# Editing a helical minibinder against ureidoglycolate hydrolase

This site on an alphaproteobacterial ureidoglycolate hydrolase posed a problem of mixed chemistry. Its strands and loops set hydrophobic side chains among acids and bases, so a binder had to cover nonpolar surface while giving the neighbouring charges suitable partners.

The target sequence, possibly a single domain of the enzyme: MTSGHGIEIETLTPEAFAPFGRVFHPHEIPDFDLPTKSVHRFPWQCDGPLILQLISFKPQPFKVHKIERHFHVTESRMHIGGSPTVIVVSEPAEEVPTPAKLRAFRLDRQGIMFKLGTWHAVDAYPLGNEPGLFLFLSDKETQSELFDNPVAEPKRSIIRTYDENPPEILVD

The starting 71-residue minibinder: MSFEDMAGLTQEERLRYQRDREVARLQRLLAGTTDPKKRAAIMERIAEVRKWYNETIKTVREYEAEKARRR

Modelled complex:
């Protein structure tokens, strides 16, 4: 593509992911350090009832067709099995990110939470023949507007489509 | 403030309260820490917590303004 063709896959680290959210990785200093465990807290937010889902992302073309952002939950995804899987993100912003603003991260037995308003591909992209399996923590009302009772204009989310020349993830 | 008390606040008000609560807790952790490297790490984390919540509050403000324009 003429303006930043192809999104390279990055290694997931807390530093690299910081503009988009947090990686579930121990802090240098635990919030509580006990004889048999250390506790590391994260600023997870949810307005309303929670929903825990298992999502199986099927192998699919490495093209980003739809991107979304949520305003009432710091949506969390924990890769728990199957193929290592790529997520695509961009910083919170009112404008739909140009392809050059998109970043891609490989998750393999790692978890993240998005900031409120972080743009993220609606799909995730397994790097093998097996689906990517995720524990997926969100709020019921956001998920209802997308799945249970889909609406043309969600109240808790913004969804956008890349109509022509969808950004492509570079695999290799 | 209790969980029930927060139910009557706006999203931004809850975020400000949570930010201040977490900063205060980390400041107490810092006050009880003597090792210079650990103190530096806690100070950096306080800055990161402030940044996270302040950016989140900005996002909420922008979203609320956009909703108001659409009405």
């Amino acid at each position: 593509m003429t303006s930043g063709h192809g999104i390279e896959i990055e290694t997931l680290t807390p530093e690299a992911f910081a503009p988009f959210g947090r990686v579930f990785h121990p802090h240098e200093i635990p919030d509580f350090d006990l004889p048999t465990k250390s506790v590391h807290r994260f600023p997870w937010q949810c307005d309303g009832p929670l929903i825990l889902q298992l999502i199986s992302f099927k192998p699919q073309p490495f093209k980003v067709h739809k991107i979304e952002r949520h305003f009432h939950v710091t949506e969390s995804r924990m890769h728990i099995g199957g193929s290592p899987t790529v997520i695509v993100v961009s910083e919170p912003a009112e404008e739909v990110p140009t392809p050059a603003k998109l970043r891609a991260f490989r998750l393999d037995r790692q978890g993240i939470m998005f900031k409120l308003g972080t743009w993220h591909a609606v799909d995730a992209y397994p790097l093998g023949n097996e689906p990517g399996l995720f524990l997926f923590l969100s709020d019921k009302e956001t998920q209802s507007e997308l799945f249970d009772n889909p609406v043309a204009e969600p109240k808790r989310s913004i969804i956008r489509t890349y109509d022509e020349n969808p950004p492509e993830i570079l695999v290799d | 403030m209790s969980f029930e008390d927060m139910a009557g606040l706006t999203q931004e008000e809850r975020l400000r309260y949570q930010r201040d609560r977490e900063v205060a807790r980390l400041q107490r952790l810092l006050a009880g820490t003597t090792d210079p490297k650990k103190r530096a790490a806690i100070m950096e984390r306080i800055a990161e917590v402030r940044k996270w919540y302040n950016e989140t509050i900005k996002t909420v403000r922008e979203y609320e303004a956009e909703k108001a324009r659409r009405r």

The binder met the target with its second and third helices, and its W52 lay against target G21, R22, P43, M113 and K115. A script chose the edits, and each candidate was built on and compared with the best design so far, the template. All structures and binding effects here are computed estimates that only experiments could confirm.

## R45H and Y63F

In helix 3, binder R45 packed against and hydrogen-bonded to target H27 and formed a salt bridge with D31. Binder Y63 rested on target F71 and hydrogen-bonded to the K155 backbone. Judged against the template, R45H with Y63F conferred essentially no change in predicted binding.

H45 kept only the packing on H27, while F63 lay against target F71, R156 and I158. Added packing may have offset the lost polar contacts.

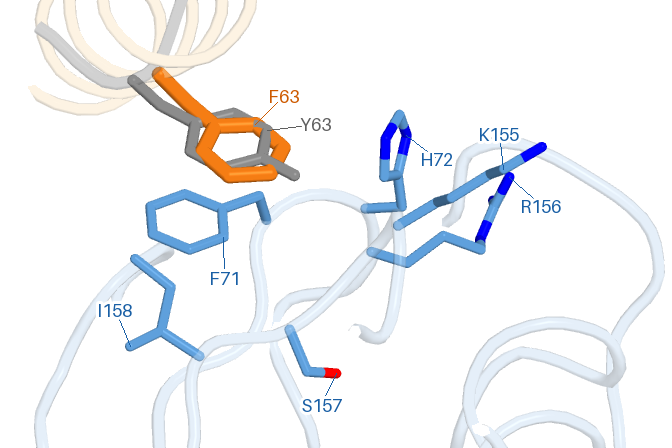
Y63F near target F71, K155, R156 and I158, with the old side chain gray, the new one orange and target residues blue. The close-ups each come from a single predicted structure, whose polar contacts are dashed; the text follows the consensus of the predictions, so the two can differ.

## K38G and A41E

Binder K38, early in helix 3, packed on target I29, and binder A41 grazed E28 and I29. The computed verdict on this candidate was an impaired binder.

It could not be placed reliably on the target. Glycine removes packing surface and destabilizes helices, and a glutamate at 41 would approach the acidic E28, so either edit could have been responsible.

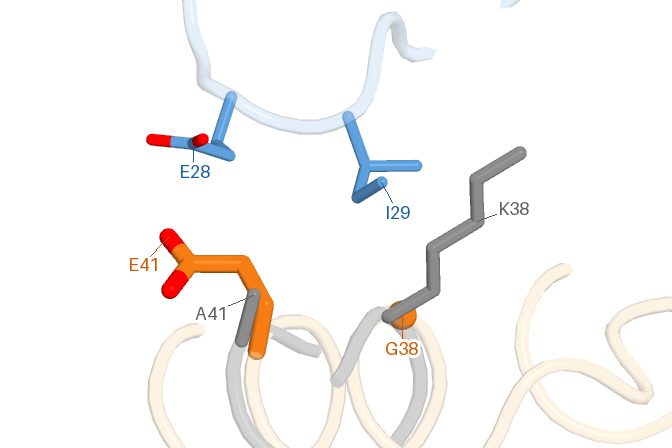
K38G and A41E beside target E28 and I29.

## R25V and R45Y

Binder R25, in helix 2, formed a salt bridge with target D31 but sat near the like-charged target R41. Binder R45 engaged H27 and D31. The pair seemed to leave predicted affinity about where it was.

V25 packed on target F32, and Y45 packed against and hydrogen-bonded to both H27 and D31. Neutral partners could apparently serve D31 about as well as the arginines had.

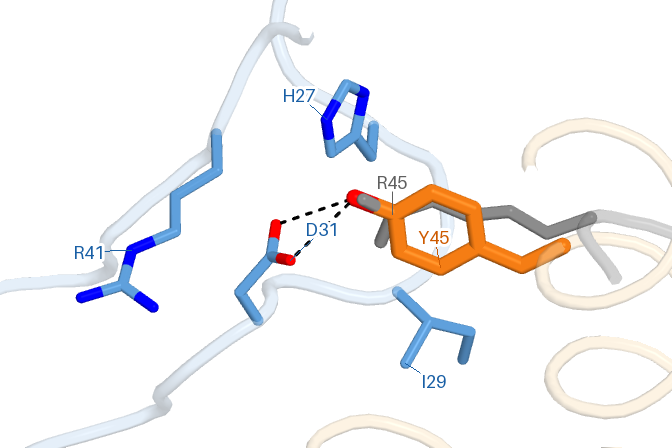
R45Y among target H27, I29, D31 and R41.

## K38E and Y63P

These edits replaced the binder lysine on target I29 and the tyrosine on target F71. The candidate was predicted to lose a great deal of affinity.

No dependable binding geometry emerged. Proline probably disrupted helix 3 where it met F71, though a new acid near target E28 may also have hurt.

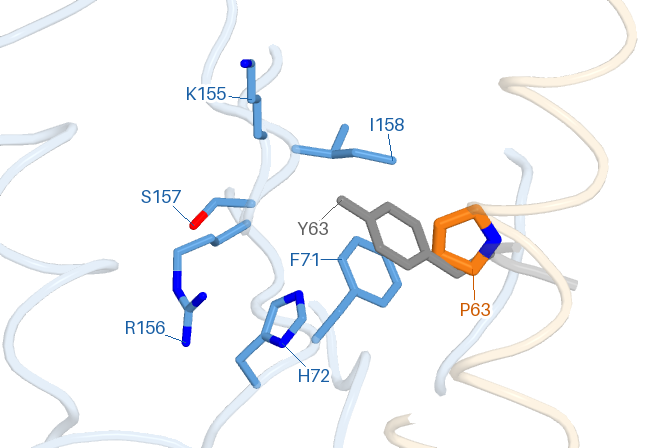
Y63P near target F71, H72 and K155 through I158.

## A41V and Y53E

Binder A41 only brushed target E28 and I29, while Y53, in mid-helix 3, packed on target P43. Together the edits conferred no appreciable change in modelled binding.

V41 made fuller contact with E28 and I29, and E53 exchanged the proline packing for a hydrogen bond to target Q45. Both changes may have been tolerated, or they may have cancelled.

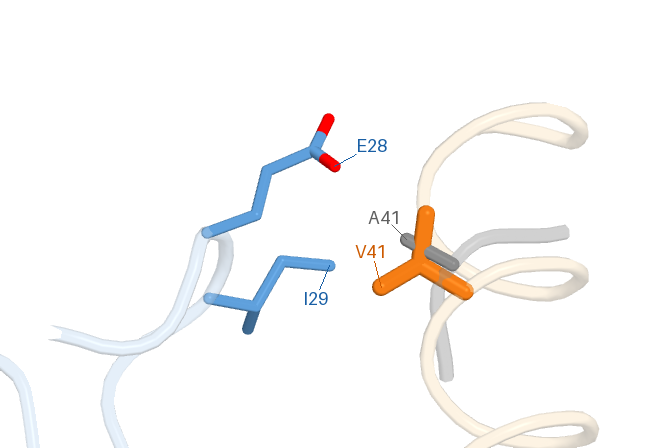
A41V beside target E28 and I29.

## R45Y and Y63T

Binder R45 again started from its contacts with target H27 and D31, and Y63 from those with F71 and K155. The prediction was a severely impaired binder.

Its placement was too uncertain to read contacts. Since Y45 had been tolerated alongside R25V, suspicion fell on T63, whose beta-branched side chain suits a helix poorly and might cover F71 badly.

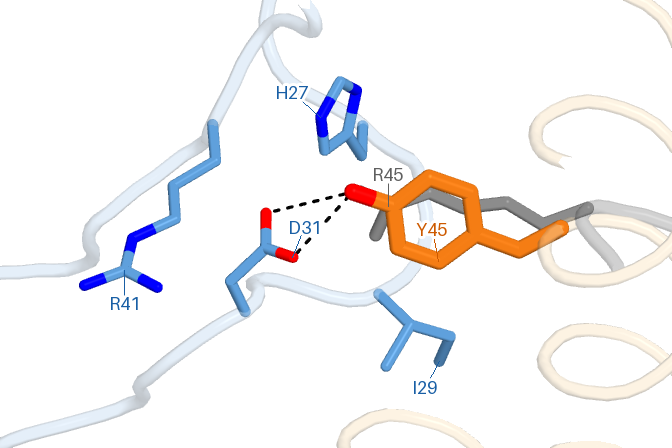
R45Y with target H27, I29, D31 and R41.

## E48R and E55Q

These helix 3 glutamates formed salt bridges, binder E48 with target R22 and binder E55 with target K115. Replacing both appeared to leave predicted affinity lower.

The model settled on no trustworthy arrangement. An arginine facing R22 would be repelled, and glutamine could not balance the charge of K115, but the two effects could not be separated.

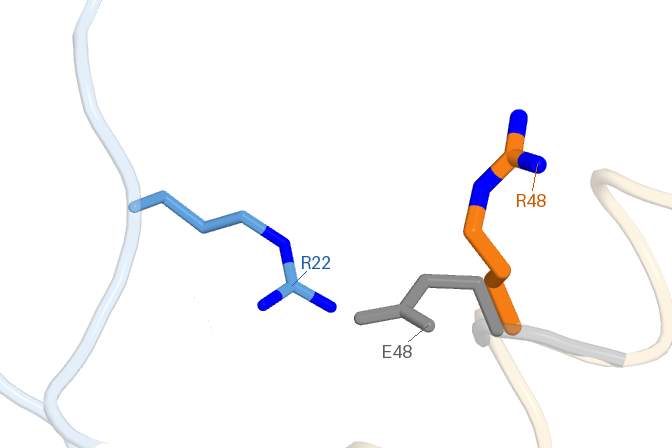
E48R opposite target R22.

## R14V and R45Y

Binder R14, in helix 2, formed a salt bridge with target D47, and binder R45 bridged H27 and D31. This candidate was expected to keep roughly the template's affinity.

V14 had no persistent target contact. Y45 again hydrogen-bonded to H27 and D31, and binder R25, A41 and T59 gained packing on target F32, I29 and L116, respectively. Those gains may have paid for the lost bridge. The template was still the starting design.

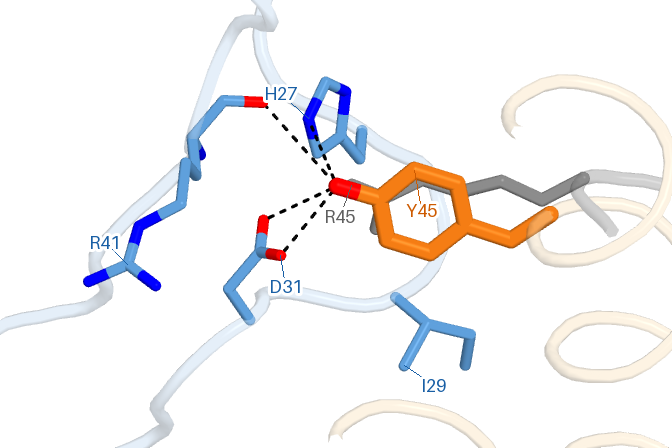
R45Y alongside target H27, I29, D31 and R41.

## T59Q

Binder T59, in helix 3, packed on target F71. Relative to the template, T59Q conferred diminished binding in the prediction.

No reliable complex was obtained, but this lone edit implicated the position directly. The longer glutamine may not have fitted where helix 3 passed the target's F71 and L116 loops.

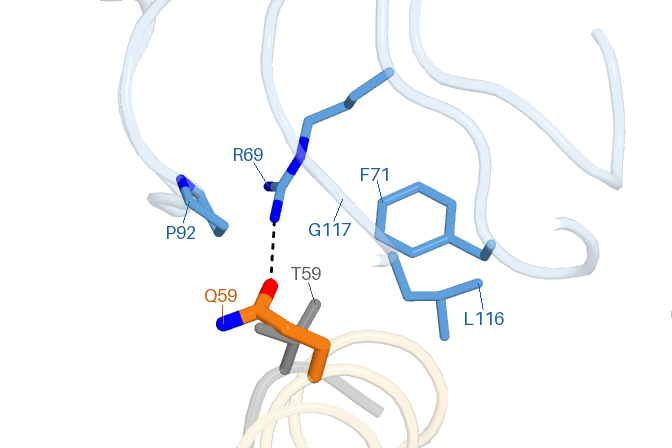
T59Q amid target R69, F71, P92, L116 and G117.

## Q18Y

Binder Q18, in helix 2, hydrogen-bonded to target Q45. The computed verdict on Q18Y was a weaker binder.

Y18 found no lasting partner, suggesting that the rigid ring could not reproduce the pairing of two amides. The hydrogen bond from binder Q11 to target D47 also vanished, but it had done so in candidates that matched the template too.

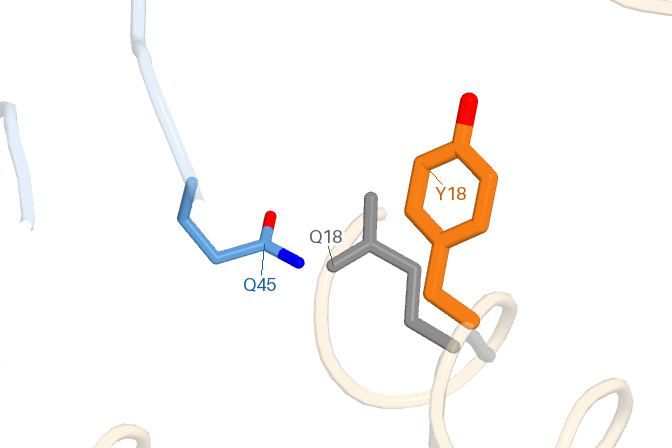
Q18Y near target Q45.

## E55D and Y63N

Binder E55 paired with target K115, and binder Y63 touched F71 and the K155 backbone. These edits appeared to leave predicted affinity higher, and the candidate became the template.

D55 kept the salt bridge, and N63 still packed on F71 without reaching K155. Binder R45 gained a hydrogen bond to the target R41 backbone, although binder K51 now lay near the like-charged K115. Shorter side chains may have let the helix seat better, but neither edit could be credited alone.

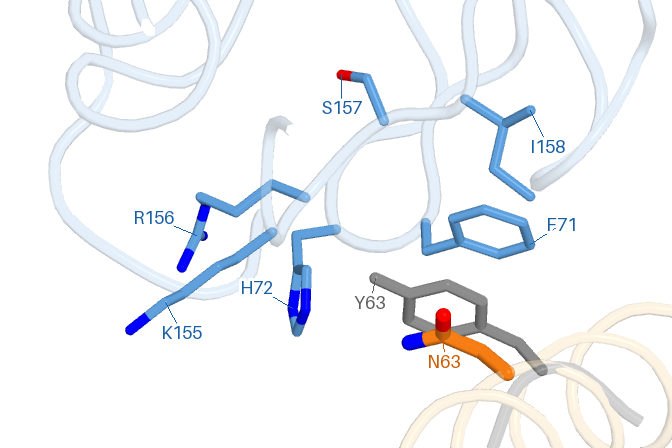
Y63N near target F71, H72 and K155 through I158.

## Q11T

In the new template, binder Q11 reached from helix 2 to hydrogen-bond with the target F71 backbone. The Q11T candidate was predicted to lose affinity heavily.

T11 made no stable contact. The bridge from binder R14 to target D47 and a hydrogen bond from binder Y53 to target Q45 disappeared too. Threonine was probably too short to reach the loop, loosening an anchor on which other contacts depended.

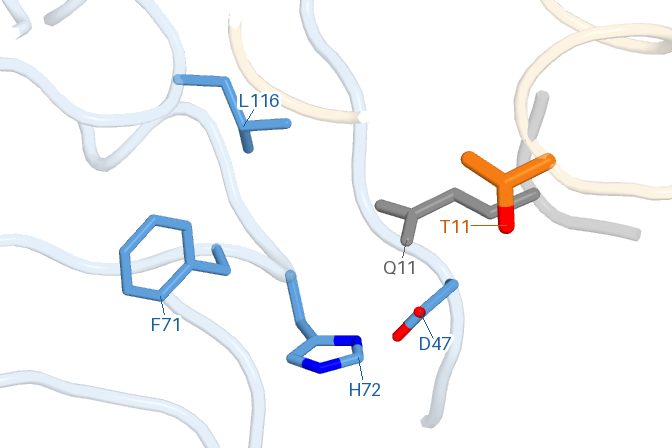
Q11T near target D47, F71, H72 and L116.

## T56N

Binder T56, one helical turn past W52, packed on target L116. Judged against the template, T56N conferred improved predicted binding, and it was carried forward.

N56 kept that packing and added a hydrogen bond to the L116 backbone. Binder W52 gained contact with target T74 and F114, and binder R45 bonded to the target I29 backbone. The amide likely satisfied an exposed backbone group and helped settle the tryptophan.

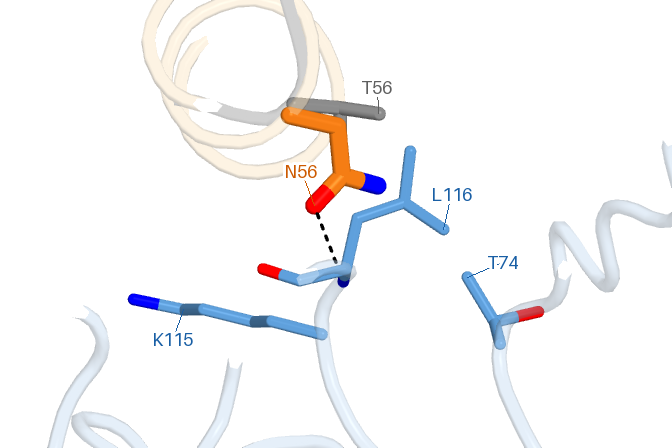
T56N beside target T74, K115 and L116.

## E62L and R69N

Toward the end of helix 3, binder E62 sat near the like-charged target E94, which binder R69 by now scarcely reached. The candidate emerged as an equivalent binder in the calculation, and the template stayed.

L62 only skimmed E94, and N69 had no regular partner. Removing the apparent repulsion bought nothing detectable, perhaps because solvent screened these peripheral charges.

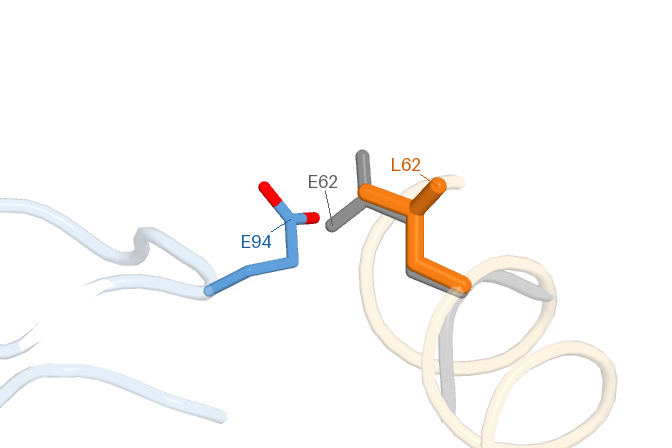
E62L beside target E94.

## R14V and L26I

In helix 2, binder R14 held its salt bridge to target D47, and binder L26 lightly touched D31. The pair seemed to leave modelled affinity lower.

Neither new residue kept a target contact. R14V had been tolerated with R45Y on the earlier template, so the bridge may have mattered more without that compensation, or the branched I26 may have carried its own cost.

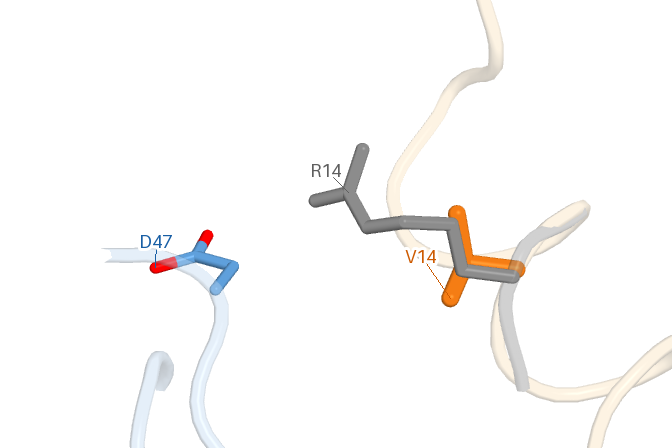
R14V opposite target D47.

## E48W and T59F

Binder E48 was only marginally in contact with target R22 in this template. Binder T59 packed on target F71 and L116 and hydrogen-bonded to the L116 backbone. The candidate was expected to suffer a large loss of affinity.

Its position on the target was unresolved. Phenylalanine could not make the threonine's side-chain hydrogen bond and, like glutamine earlier, was probably too large. The bulky W48 may have contributed as well.

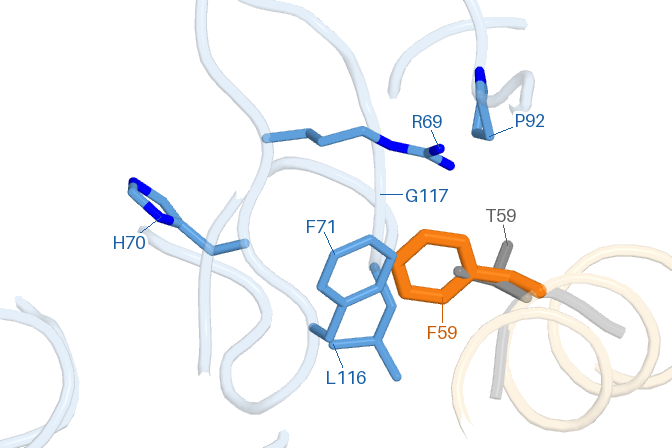
T59F, laid onto the earlier design's pose, among target R69, F71, L116 and G117.

## F3P and L29M

Binder F3, in helix 1, had no sustained target contact, and L29, in helix 2, just reached target I29 and P30. Against the template, these edits conferred improved predicted binding, and both were kept.

P3 stayed clear of the interface, while M29 packed on target D31. Binder E22 took up packing on target P43 as W52 and Y53 left it, and Y53 packed on target Q45. Methionine's flexible reach may have helped, but proline could have acted through the start of helix 1, and the contacts did not distinguish these explanations.

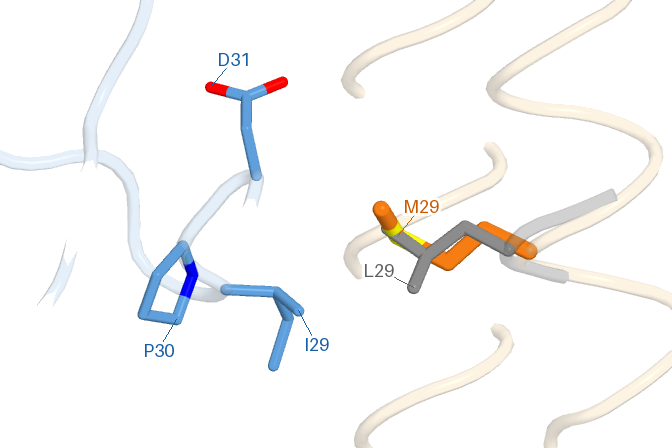
L29M near target I29, P30 and D31.

## The resulting design

The best design overall carried F3P, L29M, E55D, T56N and Y63N. It was predicted to bind far better than the start, with a confidently modelled interface.

Its sequence: MSPEDMAGLTQEERLRYQRDREVARLQRMLAGTTDPKKRAAIMERIAEVRKWYNDNIKTVRENEAEKARRR

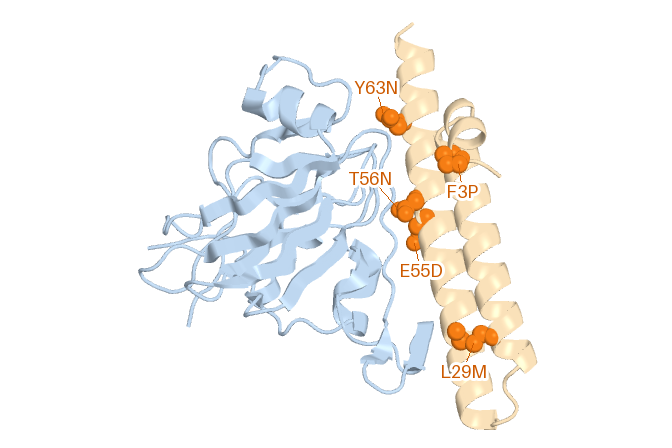
The whole final complex, with the target pale blue, the binder pale orange and side chains that differ from the start as orange spheres.

## What the target wanted

The predictions favored a large aromatic at binder position 52, covering target G21, R22, T74 and M113 through K115, although that tryptophan was never varied. Along the same helix they favored compact polar residues: aspartate at 55 for target K115, asparagine at 56 and threonine at 59 for the L116 backbone, and asparagine at 63 against F71. In helix 2, glutamine at 11 reaching the target F71 backbone appeared especially important.

Around this core, the favored design placed binder E48 against target R22 and binder R14 against D47, with K38 packing on target I29 and M29 on D31. The support for these came only from paired edits. Binder position 45 accepted arginine, histidine or tyrosine beside target H27, and the charges near target E94 seemed to matter little.

The predictions argued most directly against shortening binder residue 11, enlarging 59 or putting tyrosine at 18. With less certainty, they also disfavored proline or threonine at 63, glycine or glutamate at 38, and stripping away the acids that faced target R22 and K115.